# Nanobody mutations at a helical site on the DNA end protector protein

A tyrosine on a helical stretch near the C-terminus of the DNA end protector protein marked the site examined here. Leucines, a tryptophan and arginines surrounded it, and helical and strand segments from the N-terminal region completed the surface.

Target sequence: MAIIRKEQDREVKEKLTESDIQGYFGTYFPMQKKYDLIVPNCFYTSDLEADLLAFRKSGFRDEFEIKISRADFKNDAKKMVEIWPERDNGRRYKADLEEMTKYEALEKGRLLNYFWYIVPYGLITPEEIPTFAGLMYIETVNRHNQKYQFRVIKDAKRLHGNKSSQEDYDKSLRKLGYRYWNLVEKNIKNKHDGKQNEIDS

Starting nanobody sequence: QLQLVESGGGLVQAGGSLRLSCTASGSTYIMGWFRQGPGKEREFVAYIITGSGVKYYADSVKGRFTISRDNAKNTLYLQMNSLKSEDTAVYYCAAVAPGSDFDNVVWGKGTRVTVSS

The predicted pose of the binder on its target:
């Protein structure tokens, strides 16, 4: 007899932080294969920071927003953003400033090409998010050396066809390198000051 | 616990070549090489993103050093060609461990490279 255990087996029993999920996502081999770069906590405008920003091989970019509580999720519908259009001269003027919800900006193709939510298994449903947004669950899996997997519940729709530039790619690659370099520098300084964190336990 | 073990350091004449290896005991997102020369601060050399294979190099080593990874063996390599005396350093392998927010950098103990003239 087939046991109805799939729902119970997928549940994330420990309390994961946003940072934990970022790390699991970045080290999850299928995502490493899908994306050329995965950059945590990355600004893609002067004001907007993605929890994860990822570059597809095609040059399109995905934003991933991580939610670990329903209260935090419900606040997203109210989130306002500022759009600063550039005129033909390359300048941005306050008189041209547009304010709208983030969902409106996404739907109008003013931000990145794809938008996703990542949540623990069952936290939100695909009916609760905008029709254009994707949904992934982080969920428990019974495998040796693999505690979690990321399952696509709903695919993100392409919001527009504008590809990232080589400059966008190079800046993000450099930013990822700087984050790694800064961790090295911190470890070196702590060692000289007698604060060397010799363990990562 | 993620552990890193380097090997391949040694004495080499200027203009020569040397290949460093670093074997990881578990999954990684980024692996990289850093070095510290005599009387100098530790500096970045190169990194590779484990899954995609995307690479990034410090300007001082571009064209001379090649970073690569064997995913099946969980081993990082640094091929160093056209070595110069200023490449003399202790070379460290580093990696970002799973389930971290990039604050969880794991280091190897380092391997010494000496370039003689």

Residues were numbered sequentially along each chain, not by an antibody scheme, which made this tyrosine Tyr180. All structures and effects on binding were computed rather than measured, and may be mistaken. Each variant was made from the parent, the best design up to that point. The starting nanobody could not be placed reliably on the target.

## The three binding loops

Y29D/Y47L decreased predicted affinity. It removed aromatic rings from the binder's first binding loop (CDR1) and the start of its second (CDR2). Neither parent nor variant had a dependable pose, so contacts could not explain the decrease.

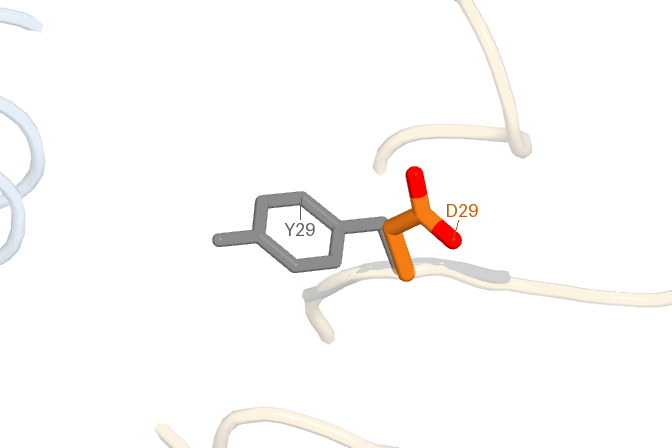
Y29D is shown with the old binder laid onto the new pose, the old side chain gray and the new one orange, and no target residue (otherwise blue) near enough to draw. In every panel, a dashed line is a polar contact in that particular model; the text follows the consensus of the predictions, so the two can differ.

G51S was also predicted to impair binding. It replaced a flexible glycine in CDR2 with a small polar residue. The placement remained uncertain, leaving the cause unresolved, and the starting design stayed as the parent.

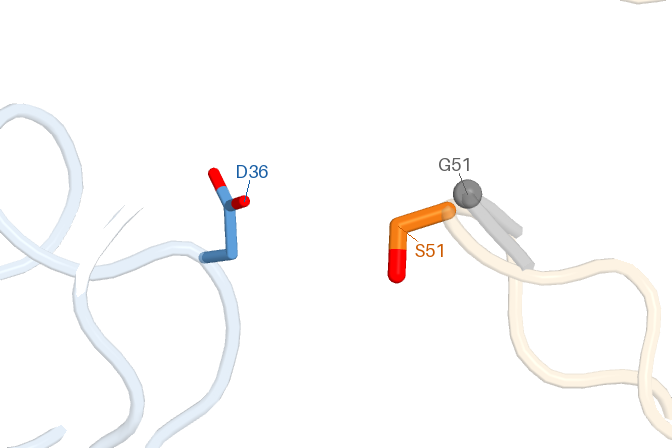
G51S is shown near target Asp36, with the old binder laid onto the new pose.

With G51H/D101S, predicted binding was stronger, and a well-defined complex emerged. Binder His51 rested against target Phe29 and Gln32, while Ser101 in the third loop (CDR3) lightly brushed target Ser19, Asp20 and Gly23. The histidine ring may have supplied a packing surface that neither glycine nor serine offered, and removing the aspartate may have relieved repulsion from target Asp20. Their contributions could not be separated, and both mutations were carried forward.

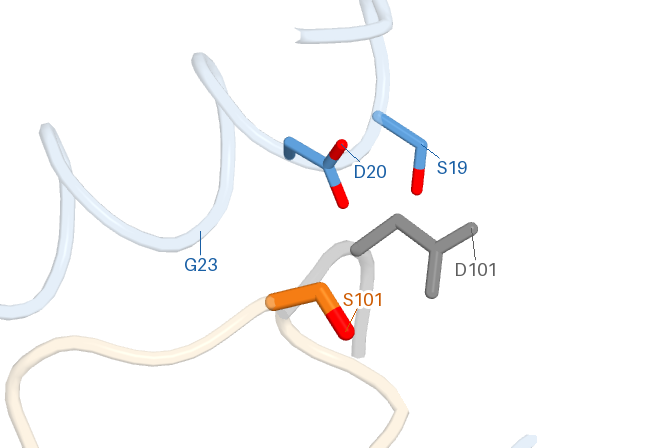
D101S is shown with target Ser19, Asp20 and Gly23.

## The target's strand and N-terminal helical segment

I49F/P98S sharply decreased predicted affinity. In the parent, binder Ile49 lay against target Leu37 and Leu176, and binder Pro98 against target Thr27. The variant had no reliable placement. Phenylalanine may have been too bulky for the space by the leucines, or serine may have loosened a loop that proline had held in shape.

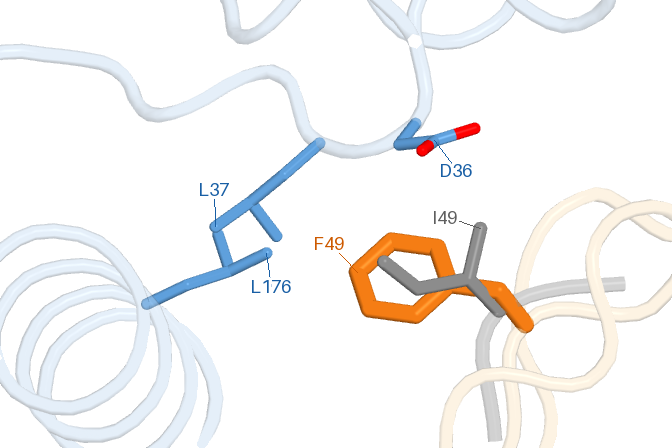
I49F is shown with target Asp36, Leu37 and Leu176.

For G99L/S101D, predicted binding was weaker, and the pose again became uncertain. The backbone of the parent's Gly99 had hydrogen-bonded to target Tyr24 and Thr27, a close approach that a leucine side chain could have obstructed. Restoring Asp101 also returned a negative charge to a position near target Asp20. Either change could have been responsible.

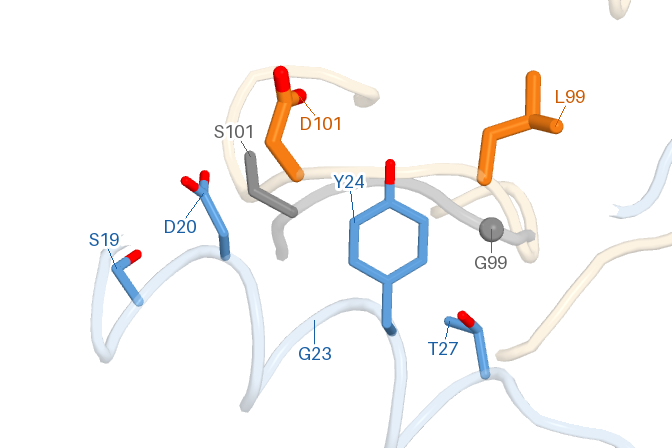
G99L/S101D is shown with target Ser19, Asp20, Gly23, Tyr24 and Thr27.

V54Y alone was predicted to impair binding severely. Val54 in the binder's CDR2 had nestled against target Asp36 and Leu173, where the strand met the C-terminal helical stretch. No trustworthy pose was found with tyrosine, which suggested that this junction could not accommodate a large ring.

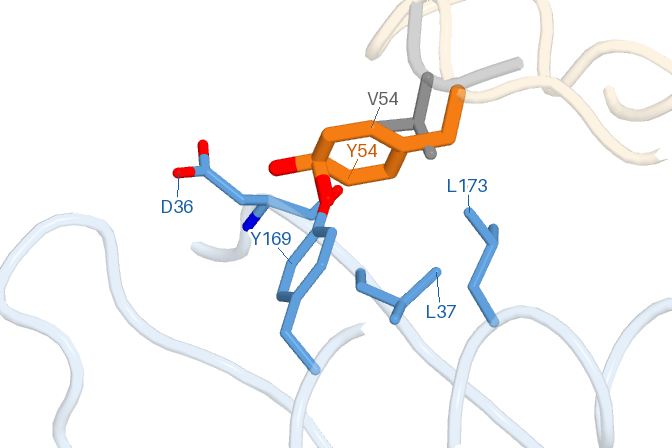
V54Y is shown with target Asp36, Leu37, Tyr169 and Leu173.

## The helical face around target Tyr180

Y56L/V105L left predicted affinity essentially unchanged. On the flank of CDR2, Leu56 kept the tyrosine's contact with target Leu173 but no longer reached Arg174. In CDR3, Leu105 met target Tyr180 and Leu183, whereas valine had met Leu183, Val184 and Asn187. Elsewhere, binder Asp103 gained a salt bridge to target Arg179, while binder Gly32 and Tyr47 lost contact with Tyr180. Gains and losses may have cancelled, and the parent was retained.

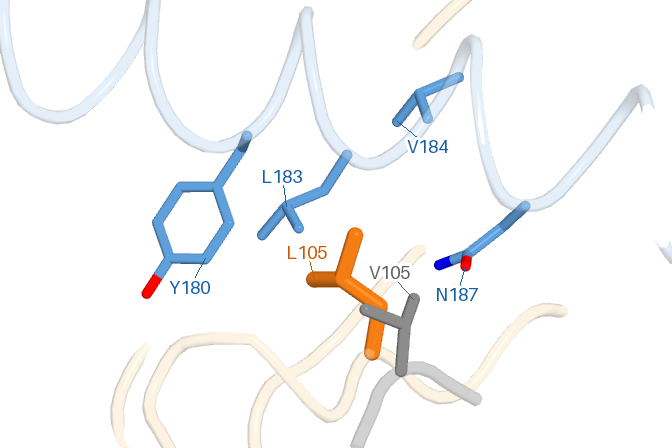
V105L is shown with target Tyr180, Leu183, Val184 and Asn187.

A94M/A97P greatly increased predicted affinity. At the base of CDR3, the backbone hydrogen bond from Ala94 to target Tyr180 gave way to packing by Met94, whose long, flexible side chain was chemically well suited to an aromatic ring. Pro97, like the alanine before it, only grazed target Thr27, although it may have stiffened the loop.

The surroundings also rearranged. Target Tyr180 lost its contacts with binder Gly32 and Tyr47 and hydrogen-bonded to the backbone of binder Phe102. Phe102 also gained contact with target Gly26, as did binder Arg42 with target Val184. Neither mutation was tested alone, and both entered the new parent.

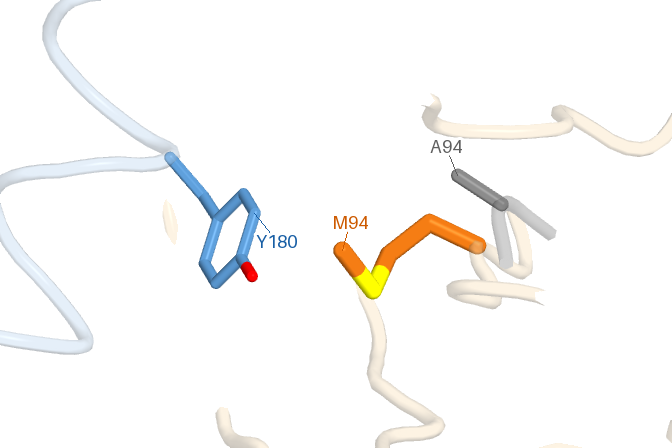
A94M is shown with target Tyr180.

With I30F/Y56F, predicted binding was much weaker. Phe30 in CDR1 touched target Leu176 and Tyr180, as isoleucine had, and Phe56 kept target Leu173 and Arg174 while adding Gly177. However, the hydrogen bond from binder Tyr29 to the backbone of target Ile38 disappeared, as did that between the Phe102 backbone and Tyr180. The larger residue at position 30 may have displaced its neighbours, though a cost from losing the Tyr56 hydroxyl could not be excluded.

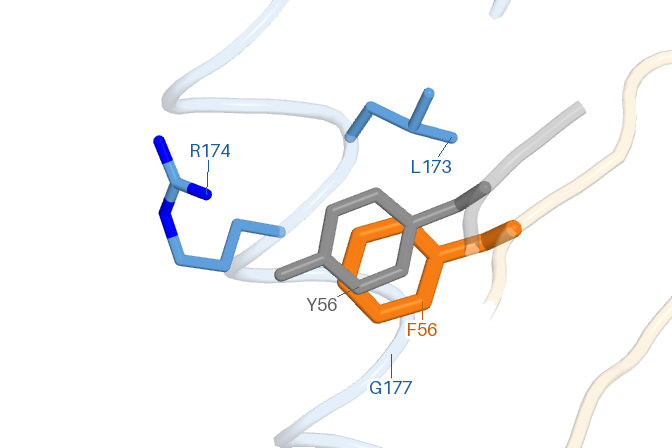
Y56F is shown with target Leu173, Arg174 and Gly177.

V54K caused a large decrease in predicted affinity. In this parent, Val54 contacted target Asp36, Tyr169 and Leu173, whereas lysine retained only Tyr169 and formed no salt bridge with Asp36. Together with V54Y, this suggested that the junction favored a compact nonpolar side chain, despite the acidic residue nearby.

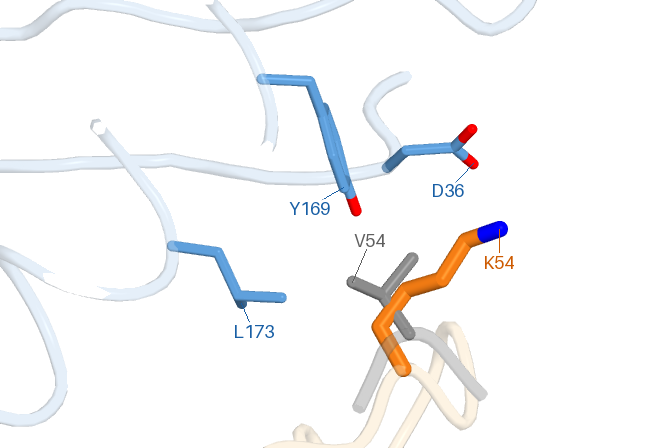
V54K is shown with target Asp36, Tyr169 and Leu173.

M94V/S100N was predicted to impair binding substantially. Val94 still touched target Tyr180, and the earlier arrangement partly returned, with Tyr180 hydrogen-bonded to the binder backbone at positions 32 and 94. Asn100, like serine, made only glancing contact with target Gly23, Tyr24 and Thr27. Elsewhere, binder Val54 parted from target Tyr169, and binder Phe102 from target Gln22. The regained hydrogen bonds apparently did not offset the other changes, but the loss could not be assigned to either mutation.

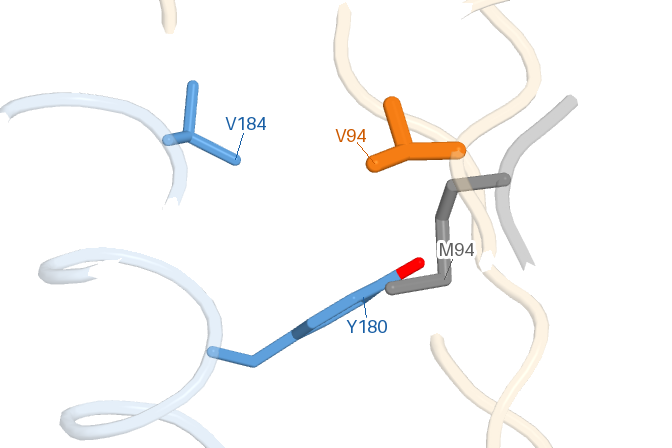
M94V is shown with target Tyr180 and Val184.

## The surface from target Tyr169 to Arg179

For I30W/D103E, predicted affinity fell steeply, and the binder could no longer be placed with confidence. The parent's Ile30 had sat against target Leu176 and Tyr180, while its Asp103 paired with target Arg179 and touched Leu183. Tryptophan may have overfilled position 30, as suspected for phenylalanine. Glutamate preserved the charge, but its extra length may have disturbed the salt bridge.

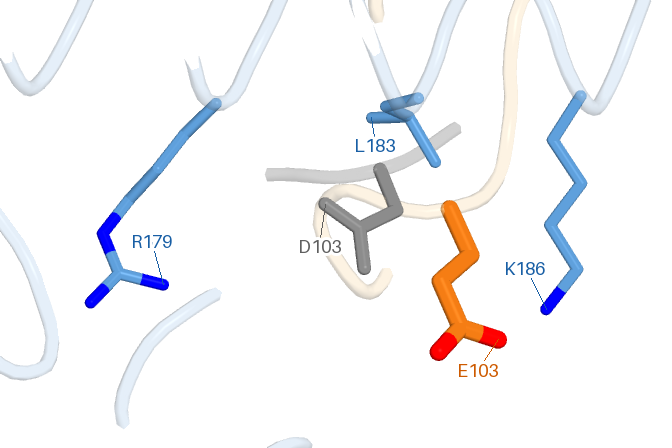
D103E is shown with target Arg179, Leu183 and Lys186.

Y47L/G99A made predicted binding far weaker and also left the pose unresolved. Binder Tyr47 had covered target Leu173, Leu176 and Gly177 and hydrogen-bonded to the Leu173 backbone, a bond that a leucine side chain could not make. Binder Gly99 had bonded through its backbone to target Thr27, where even an added methyl group might have interfered. Both positions had been changed in earlier unfavorable variants, but never alone.

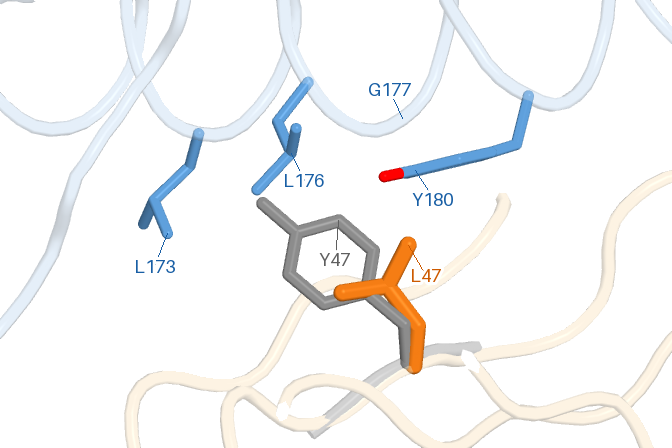
Y47L is shown with target Leu173, Leu176, Gly177 and Tyr180, with the variant laid onto the earlier design's pose.

V54A/M94A greatly decreased predicted affinity, and the binder shifted on the target. Ala54 reached only target Leu173, giving up Asp36 and Tyr169, and Ala94 exchanged packing against target Tyr180 for the original backbone hydrogen bond. Binder Tyr47 and Ile49 lost contact with target Leu176 and Leu37, respectively. Trimming both side chains probably removed too much nonpolar surface, and the retained Pro97 did not prevent the decrease.

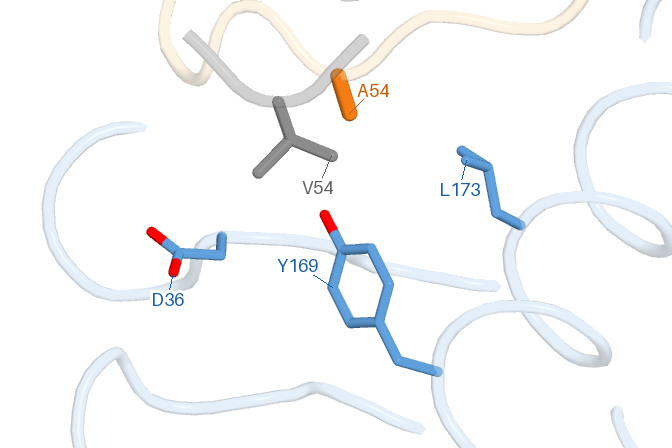
V54A is shown with target Asp36, Tyr169 and Leu173.

I30L was predicted to improve binding. Leu30 kept the contact with target Leu176 but no longer reached Tyr180, and binder Gly99 gained a backbone-to-backbone hydrogen bond with target Tyr24. Because leucine has the same volume as isoleucine but different branching, it may have let the loops settle without the crowding suspected for the aromatic residues. The mutation was kept.

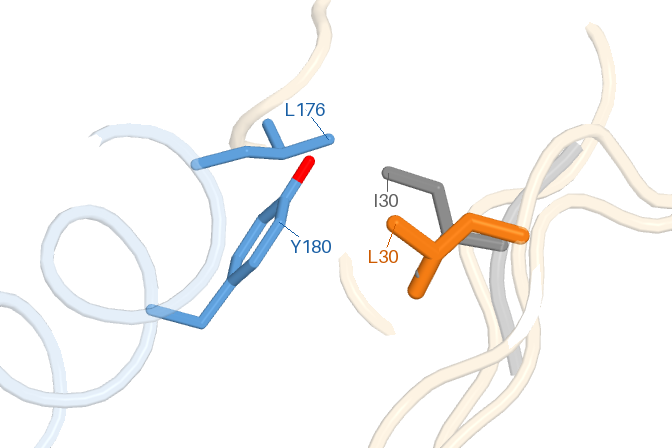
I30L is shown with target Leu176 and Tyr180.

## The interface as a whole

The best design overall carried I30L/G51H/A94M/A97P/D101S. Its predicted binding was far stronger than that of the starting nanobody, and its interface was modelled with confidence.

Final nanobody sequence: QLQLVESGGGLVQAGGSLRLSCTASGSTYLMGWFRQGPGKEREFVAYIITHSGVKYYADSVKGRFTISRDNAKNTLYLQMNSLKSEDTAVYYCMAVPPGSSFDNVVWGKGTRVTVSS

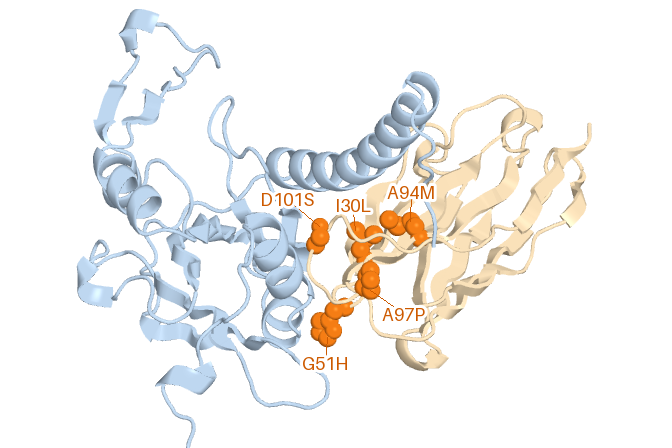
The whole final complex is shown with the target pale blue, the binder pale orange and the side chains that differ from the start as orange spheres.

The predictions favored a binder that surrounded target Tyr180 with nonpolar side chains, here Met94, Val96 and Val105, joined by Phe34 from the framework. Along the same helical face, binder Tyr47 combined ring packing with a hydrogen bond to the target backbone, and Asp103 paired with target Arg179. Binder Tyr29, Ile49 and Ser52 engaged the target strand, while the His51 ring met target Phe29, Gln32 and Lys33. Against the N-terminal helical segment, the favored CDR3 had prolines at 97 and 98, followed by the small, uncharged Gly99, Ser100 and Ser101.

Single mutations gave the clearest predicted preferences at the modelled interface: leucine over isoleucine at binder position 30, and compact valine over tyrosine or lysine at 54. Paired mutations argued less directly against aromatic residues at 30 and 49, leucine at 47, shorter side chains at 54 and 94, any side chain at 99, an acid at 101 and a longer acid at 103. Overall, the predictions favored closely sized nonpolar side chains and a CDR3 backbone able to approach the target, rather than added bulk or charge.